The target is a DUF2379 domain-containing protein from Corallococcus.

Target sequence: MVEDLEGDWHQLRTLDTRVQQGGTMALDEPLRALLRRAGPSLAMTDSEVEAGLRTPEAAMALLHEMRQRVTEGSRRLGDALHRMYRLRDQGDLDGARQQLRDVLAVEVVPYYRELAEGQLADLD

Starting nanobody, numbered sequentially: EVQLVESGGGLVQAGGSLRLSCAASGRTFSLRSIGWFRQAPGKERTFVARIRLSSGDTYYADSVKGRFTISRDNAKNTVYLQMNSLKPEDTAIYYCAAGLFPFDDDNFVYWGQGTQVTVSS

Computed backbone of the complex, before any changes:
């Protein structure tokens, strides 16, 4: 799964960056396939993805939302881990666990959730 | 959790070479990137080099390109920084760092304690 995600998530970031910088993107079959393929990895339903594929404008908005989930998830978890290790080093294990629980309370992306759960298990 | 231990630092004359090692232990299967940073006295920590563990792709700061090489062992648990043509400006504490994010391979979460490199003129 991770190896498969590297290509798709890289493409999402590259394409969204191009669009946000003023480029245009045709809603062609490769783009449709990418968005359908990546949707489950970013916790989007088939219904949400298909709604985004109805017009080029909706597809660009969907692409941007997907890109945001990729980017925000790594930042959110990275920040939480820095706080968690600081609290653990201070002897505050409950506070450390809470940093990861706070991530899990808002994170929907399966990959980031799995990492957070593994880190939380390491504290027990 | 992952522990990183640097080794190989020391005193060397300008023009010389050193090889730093970063040994990773613990839950190392989760690591996706390893890099080196350095901090000179009174300065902020700066990027030196990183390697993406899945592909072996490397990236270097401009100040060290052509002189430093980052590499890894076959098990991907030890990463090396070969430092050639050393200059007094390379004097710093060198830190190993590791990340968990293949899509954000410069987002480093784990840090070592550092190893001193001193280059005399």
């Amino acid at each position: 799964m991770v190896e498969d995600l590297e290509g798709d998530w890289h493409q999402l970031r590259t394409l969204d960056t191009r669009v946000q910088q003023g480029g245009t993107m045709a809603l062609d079959e490769p783009l449709r396939a990418l968005l359908r393929r990546a949707g489950p990895s970013l916790a989007m339903t088939d219904s949400e993805v298909e709604a985004g594929l109805r017009t080029p404008e909706a597809a660009m908005a969907l692409l941007h939302e997907m890109r945001q989930r990729v980017t925000e998830g790594s930042r959110r978890l990275g920040d939480a881990l820095h706080r968690m290790y600081r609290l653990r080093d201070q002897g505050d294990l409950d506070g450390a666990r809470q940093q990861l629980r706070d991530v899990l309370a808002v994170e929907v992306v399966p990959y980031y959730r799995e990492l957070a759960e593994g880190q939380l298990a390491d504290l027990d | 959790e992952v522990q990183l231990v640097e080794s190989g630092g020391g005193l060397v004359q300008a023009g010389g070479s050193l090889r730093l090692s970063c040994a990773a232990s613990g839950r190392t299967f989760s690591l996706r990137s390893i890099g080196w940073f350095r901090q000179a006295p009174g300065k902020e920590r700066t990027f030196v080099a990183r390697i993406r563990l899945s592909s072996g792709d490397t990236y270097y700061a401009d100040s060290v390109k052509g002189r430093f090489t980052i590499s890894r062992d076959n098990a991907k648990n030890t990463v090396y920084l070969q430092m050639n043509s050393l200059k007094p400006e390379d004097t710093a504490i060198y830190y190993c760092a590791a990340g968990l994010f293949p899509f954000d391979d410069d987002n480093f979460v784990y840090w070592g304690q550092g190893t001193q490199v001193t280059v005399s003129s």

All structures and binding changes here are predictions, not measurements.

## Round 1

Binder Arg27 forms a salt bridge with target Asp122, Arg32 grazes target Val2 and Tyr111, and Phe103 contacts target Glu6, Trp9 and Arg13. If you try R27H/R32I/F103M, what do you anticipate for binding?

Result: A large predicted decline. No reliable pose emerges to show which substitution is responsible.

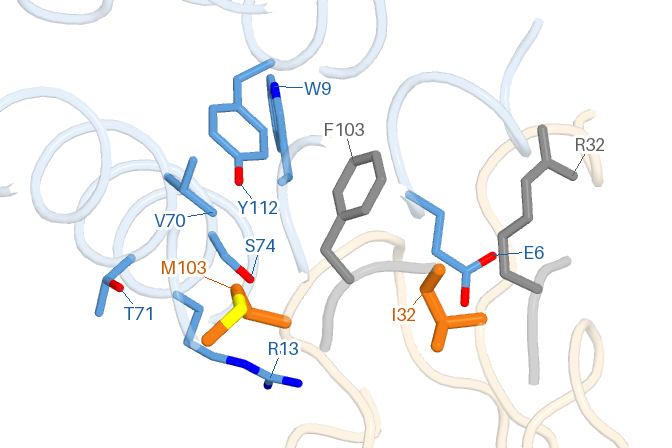
F103M and R32I are shown with target Glu6, Trp9 and Arg13 (old side chains gray, new ones orange, target residues blue). These views use one predicted model apiece and draw its polar contacts as dashes; the text goes by what most predictions agree on, which may be fewer bonds.

## Round 2

Binder Arg32 grazes target Val2 and Tyr111, Ser54 brushes target Glu6, and Val109 rests on target Leu81. Would R32L/S54T/V109I be a step backward?

Result: Yes, predicted binding worsens sharply, with no dependable pose. Both rounds so far replace Arg32 with a hydrophobic residue, a possible but unproven cause.

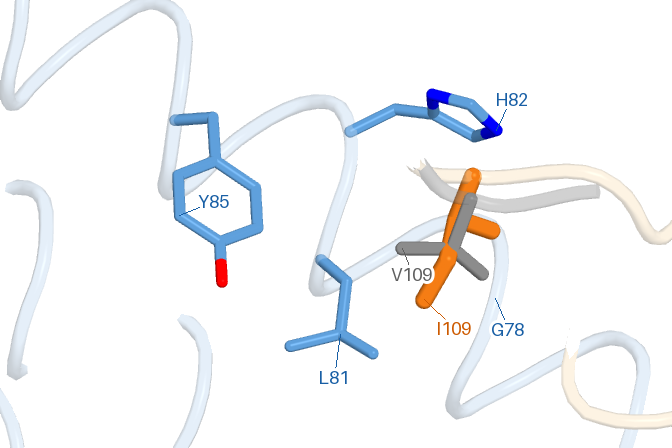
V109I is overlaid on the incumbent's pose beside target Leu81, His82 and Tyr85.

## Round 3

Binder Ile34 has no steady target contact. In CDR3, Phe103 lies against target Glu6 and Trp9, and Val109 against target Leu81. After I34M/F103S/V109Q, how well does the nanobody bind?

Result: Far better, by prediction, and this becomes the incumbent. Ser103 touches target Trp9 and His10 and keeps a backbone hydrogen bond to target Arg13, while Gln109 only skims Leu81. Three hydrogen bonds disappear elsewhere, but binder Asp104 gains a salt bridge to Arg13, perhaps because the small serine leaves room.

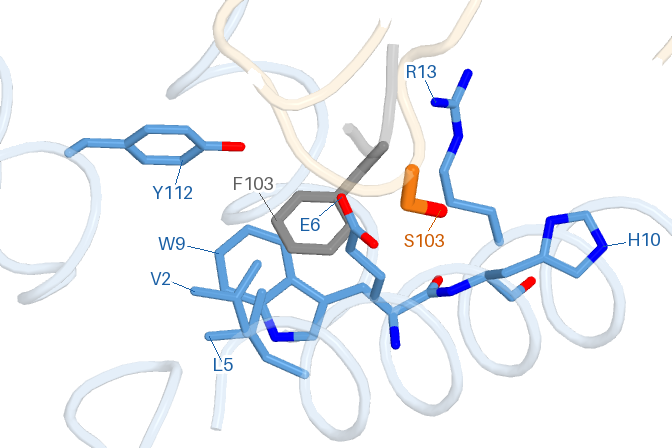
F103S is shown with target Trp9, His10 and Arg13.

## Round 4

Binder Phe29 lacks steady target contacts, Ser30 grazes target Tyr111 and Leu115, and Ser54 touches target Glu3 and hydrogen-bonds to Glu6. What happens to affinity with F29S/S30N/S54R?

Result: Predicted affinity rises, and all three substitutions carry forward. In CDR1, Asn30 settles against Leu115. In CDR2, Arg54 only brushes Glu6, though its positive charge may suit this acidic patch. Their contributions cannot be separated.

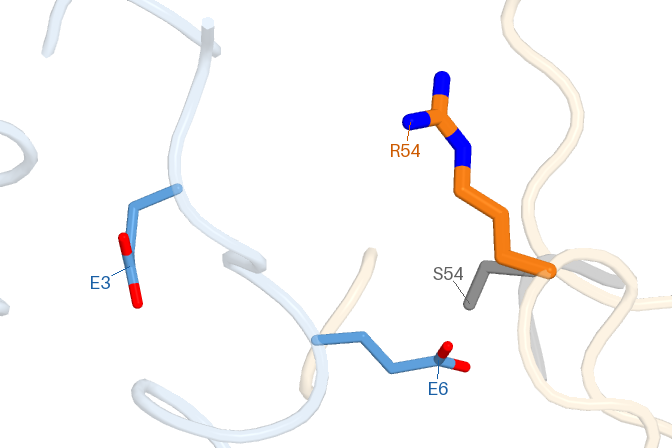
S54R is shown with target Glu3 and Glu6.

## Round 5

Binder Arg52 hydrogen-bonds to target His10, Ser55 skims target Glu6, and Phe101 nestles among target Ser74, Leu77, Gly78, Tyr112 and Leu115. Up, down or flat: how does R52N/S55K/F101Y affect binding?

Result: Steeply down in the prediction, without a trustworthy pose. Tyrosine's hydroxyl may fit the largely nonpolar pocket poorly, but the other substitutions could also be responsible.

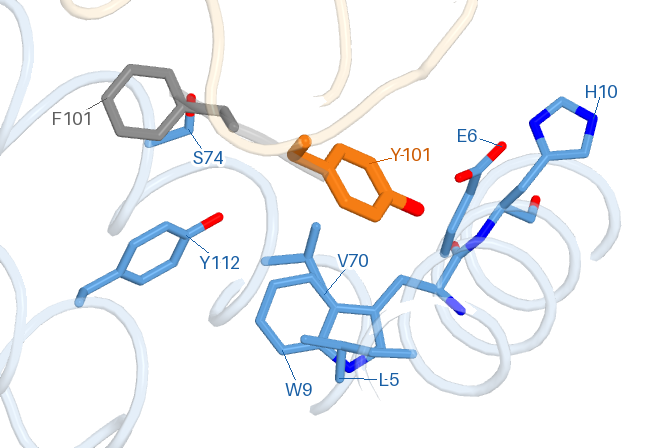
F101Y is shown with target Trp9, Ser74 and Tyr112.

## Round 6

Binder Pro102, in CDR3, sits against target Leu5, Glu6, Trp9 and Tyr111. What would you anticipate from P102K?

Result: A large decline in computed binding, and the nanobody cannot be placed reliably. Compact, rigid proline probably shapes the loop for this surface in a way that long, charged lysine cannot.

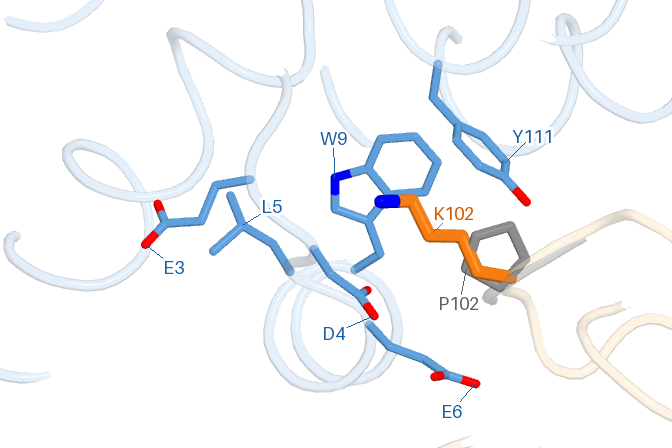
P102K is shown with target Leu5, Glu6, Trp9 and Tyr111.

## Round 7

Binder Arg27, in CDR1, touches target Gly118 and pairs with Asp122. Would R27Y set the binder back?

Result: No, predicted binding more or less stands still, and the incumbent stays. Tyr27 lies along target Gly118, Gln119 and Asp122 and hydrogen-bonds to the Gly118 backbone. These contacts may offset the lost salt bridge.

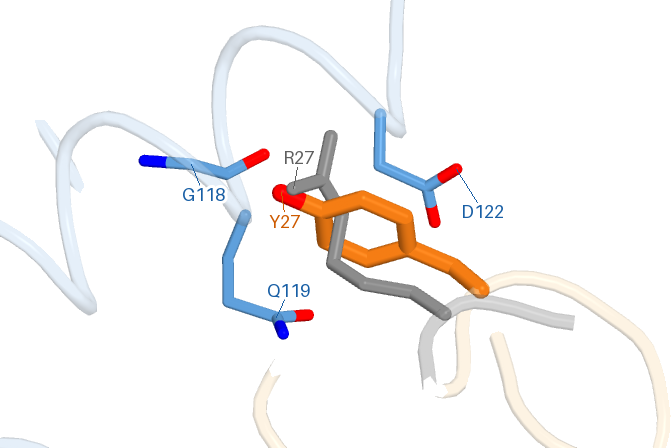
R27Y is shown with target Gly118, Gln119 and Asp122.

## Round 8

Binder Ser103 touches target Trp9 and makes a backbone hydrogen bond to Arg13. After S103F, how well does the design bind?

Result: Less well, the prediction says. Phe103 reaches target Trp9 and Val70, but the hydrogen bond goes, and binder Pro102 loses its packing against target Leu5, Trp9 and Tyr111. The bulky ring seems to displace its neighbour.

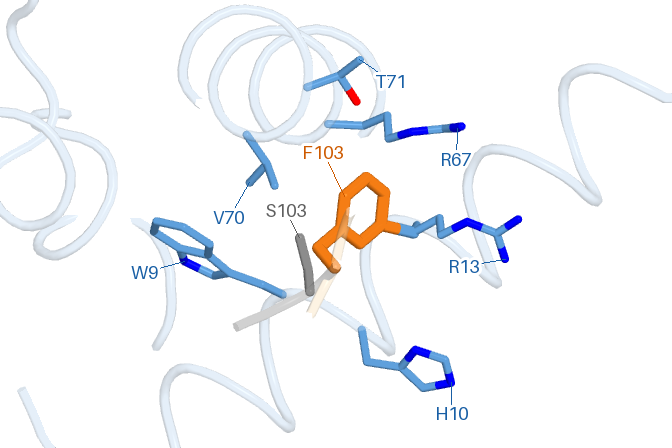
S103F is shown with target Trp9, Arg13 and Val70.

## Round 9

Binder Arg27 pairs with target Asp122, Phe101 fills the pocket by target Leu77 and Tyr112, and Ser103 meets target Trp9 and Arg13. What does R27L/F101W/S103I do to affinity?

Result: Modelled affinity falls sharply, leaving no credible pose. Enlarging two nearby CDR3 side chains may crowd the interface, although neither substitution is tested alone.

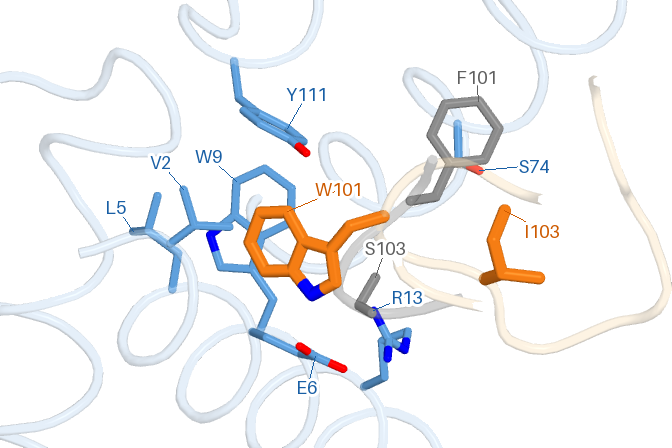
F101W and S103I are shown with target Trp9, Arg13 and Ser74.

## Round 10

Binder Arg54 brushes target Glu6, Ser103 contacts target Trp9 and Arg13, and Gln109 skims target Leu81. Does R54S/S103F/Q109I send binding up, down or leave it flat?

Result: Down, as computed. Ser54 hydrogen-bonds to Glu6, Phe103 contacts target Trp9, His10, Arg13 and Val70, and Ile109 meets target Leu81, His82 and Tyr85. Yet binder Asp104 loses its salt bridge, and Pro102 again loses target Leu5. As in round 8, phenylalanine may cost its neighbours more than it adds.

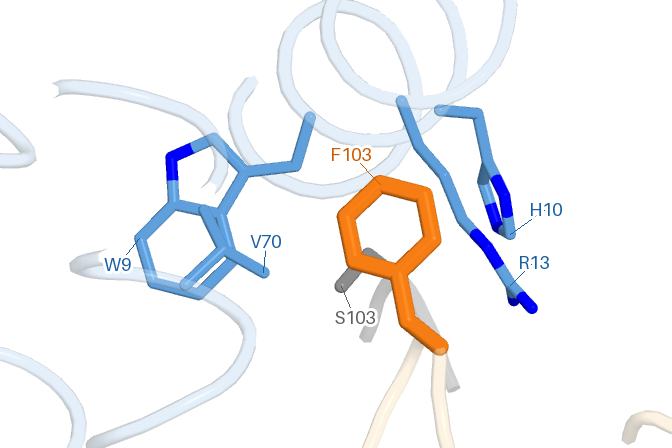
S103F is shown with target Trp9, His10, Arg13 and Val70.

## Round 11

Binder Phe101 spans two helical stretches of the target, touching Ser74, Leu77 and Gly78 on one and Tyr112 and Leu115 on the other. If you try F101V, what do you expect?

Result: A decline in predicted binding. Val101 retains only Ser74 and Tyr112. Though hydrophobic, it is probably too short to fill the pocket.

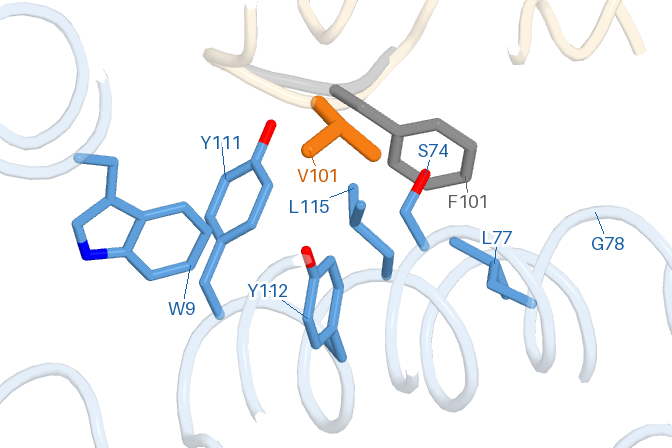
F101V is shown with target Ser74, Leu77, Tyr112 and Leu115.

## Round 12

Binder Ser55 grazes target Glu6, Phe101 occupies its pocket, and Pro102 rests on target Leu5, Glu6, Trp9 and Tyr111. Is S55V/F101M/P102G a step backward?

Result: Yes, modelled binding is far worse, and no pose is convincing. Exchanging proline for flexible glycine may loosen CDR3, which would fit round 6.

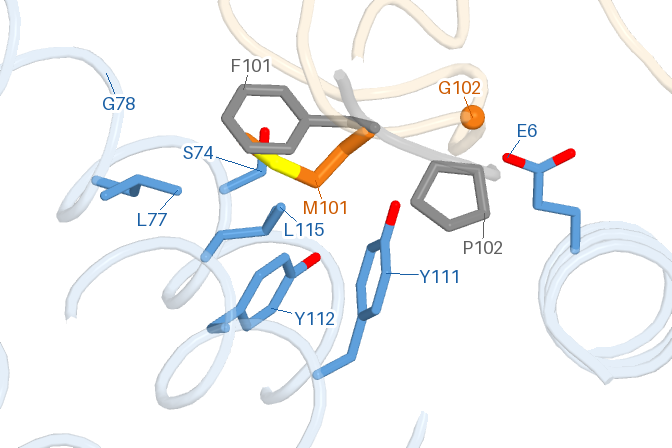
F101M and P102G are shown with target Glu6, Leu77, Tyr111 and Tyr112.

## Round 13

Binder Asn30 touches target Leu115, Arg52 hydrogen-bonds to target His10, and Tyr110 hydrogen-bonds to target Tyr85 and Gln119. How well does the nanobody bind after N30T/R52Y/Y110H?

Result: It is expected to bind less well. Thr30 keeps Leu115, Tyr52 meets target Glu6, and His110 still leans on Tyr85. All three hydrogen bonds vanish, however, as does the one from binder Ser103 to target Arg13. Together these losses plausibly explain the drop.

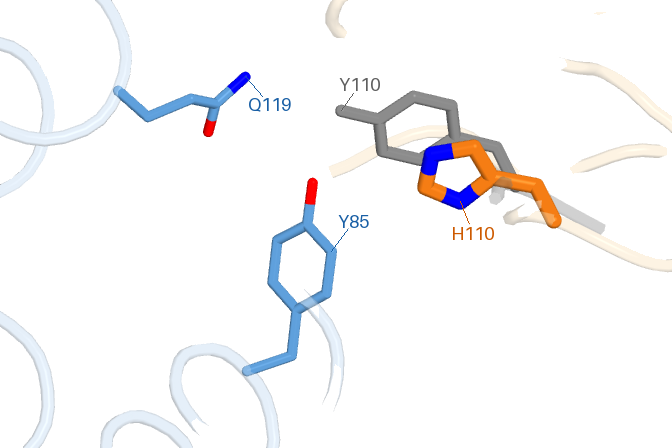
Y110H is shown with target Tyr85 and Gln119.

## Round 14

Binder Phe101 contacts target Ser74, Leu77, Gly78, Tyr112 and Leu115. What happens to affinity when F101M is introduced alone?

Result: Predicted affinity holds about steady, and the incumbent remains. Met101 keeps Ser74, Leu77 and Tyr112, apparently reaching far enough where valine does not. This points to the other substitutions in round 12, most plausibly P102G.

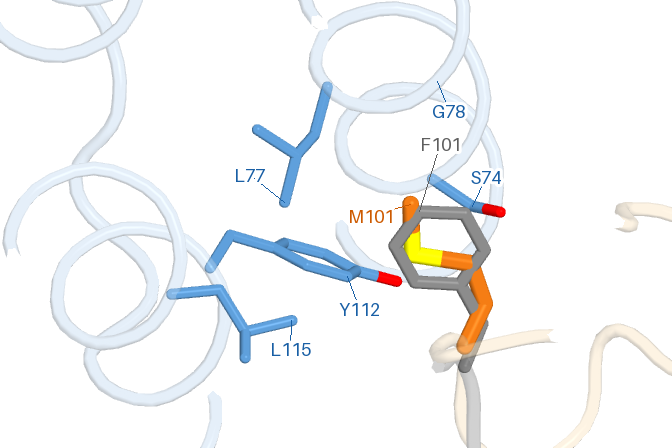
F101M is shown with target Ser74, Leu77 and Tyr112.

## Round 15

Binder Gln109 makes only glancing contact with target Leu81. Up, down or flat: how does Q109I affect binding?

Result: Up in the prediction, making a new incumbent. Ile109 presses against Leu81, and binder Asn107 gains a hydrogen bond to the backbone of target Ser74. A nonpolar side chain likely suits leucine better, a benefit that the accompanying substitutions apparently mask in round 10 and perhaps round 2.

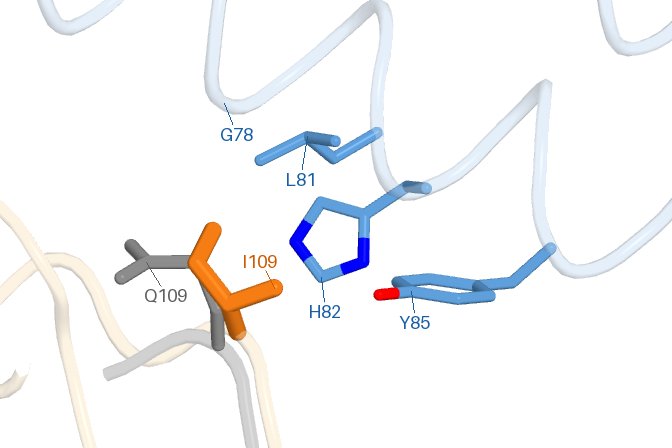
Q109I is shown with target Gly78, Leu81, His82 and Tyr85.

## What the predictions favor

The best design comes from round 15: EVQLVESGGGLVQAGGSLRLSCAASGRTSNLRSMGWFRQAPGKERTFVARIRLRSGDTYYADSVKGRFTISRDNAKNTVYLQMNSLKPEDTAIYYCAAGLFPSDDDNFIYWGQGTQVTVSS

It carries F29S/S30N/I34M/S54R/F103S/V109I, has a confidently modelled interface, and is predicted to bind far better than the start.

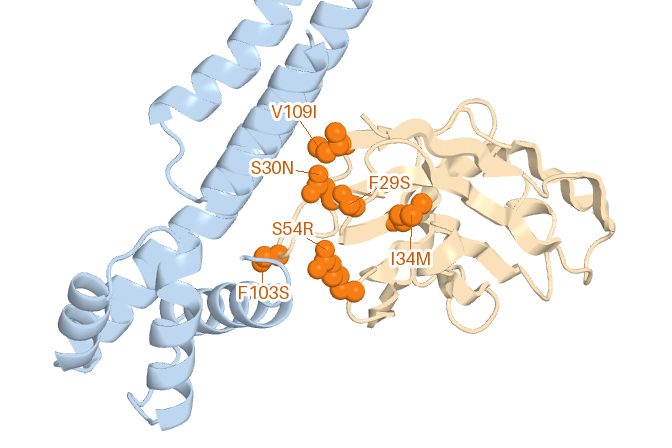
The final complex shows the target in pale blue, the binder in pale orange, and side chains that differ from the start as orange spheres.

The predictions favor a binder whose CDR3 carries the interface across the target's helices. Position 101 suits phenylalanine or methionine, long and nonpolar enough to reach target Leu77. Proline at 102 fits against target Trp9 and Tyr111, and isoleucine at 109 covers target Leu81. Serine is preferred to phenylalanine at 103, probably for the room it leaves, since it is not a main contact in the final complex.

Around this core, the favored design keeps Tyr110 hydrogen-bonded to target Tyr85, Asn30 on target Leu115, Arg32 on target Tyr111 and Arg54 at target Glu3, although none is tested alone. Position 27 accepts arginine or tyrosine beside target Asp122.

The predictions argue against shrinking binder position 101 to valine, replacing Pro102, or adding bulk at 103, and more tentatively against putting a hydrophobic residue at 32.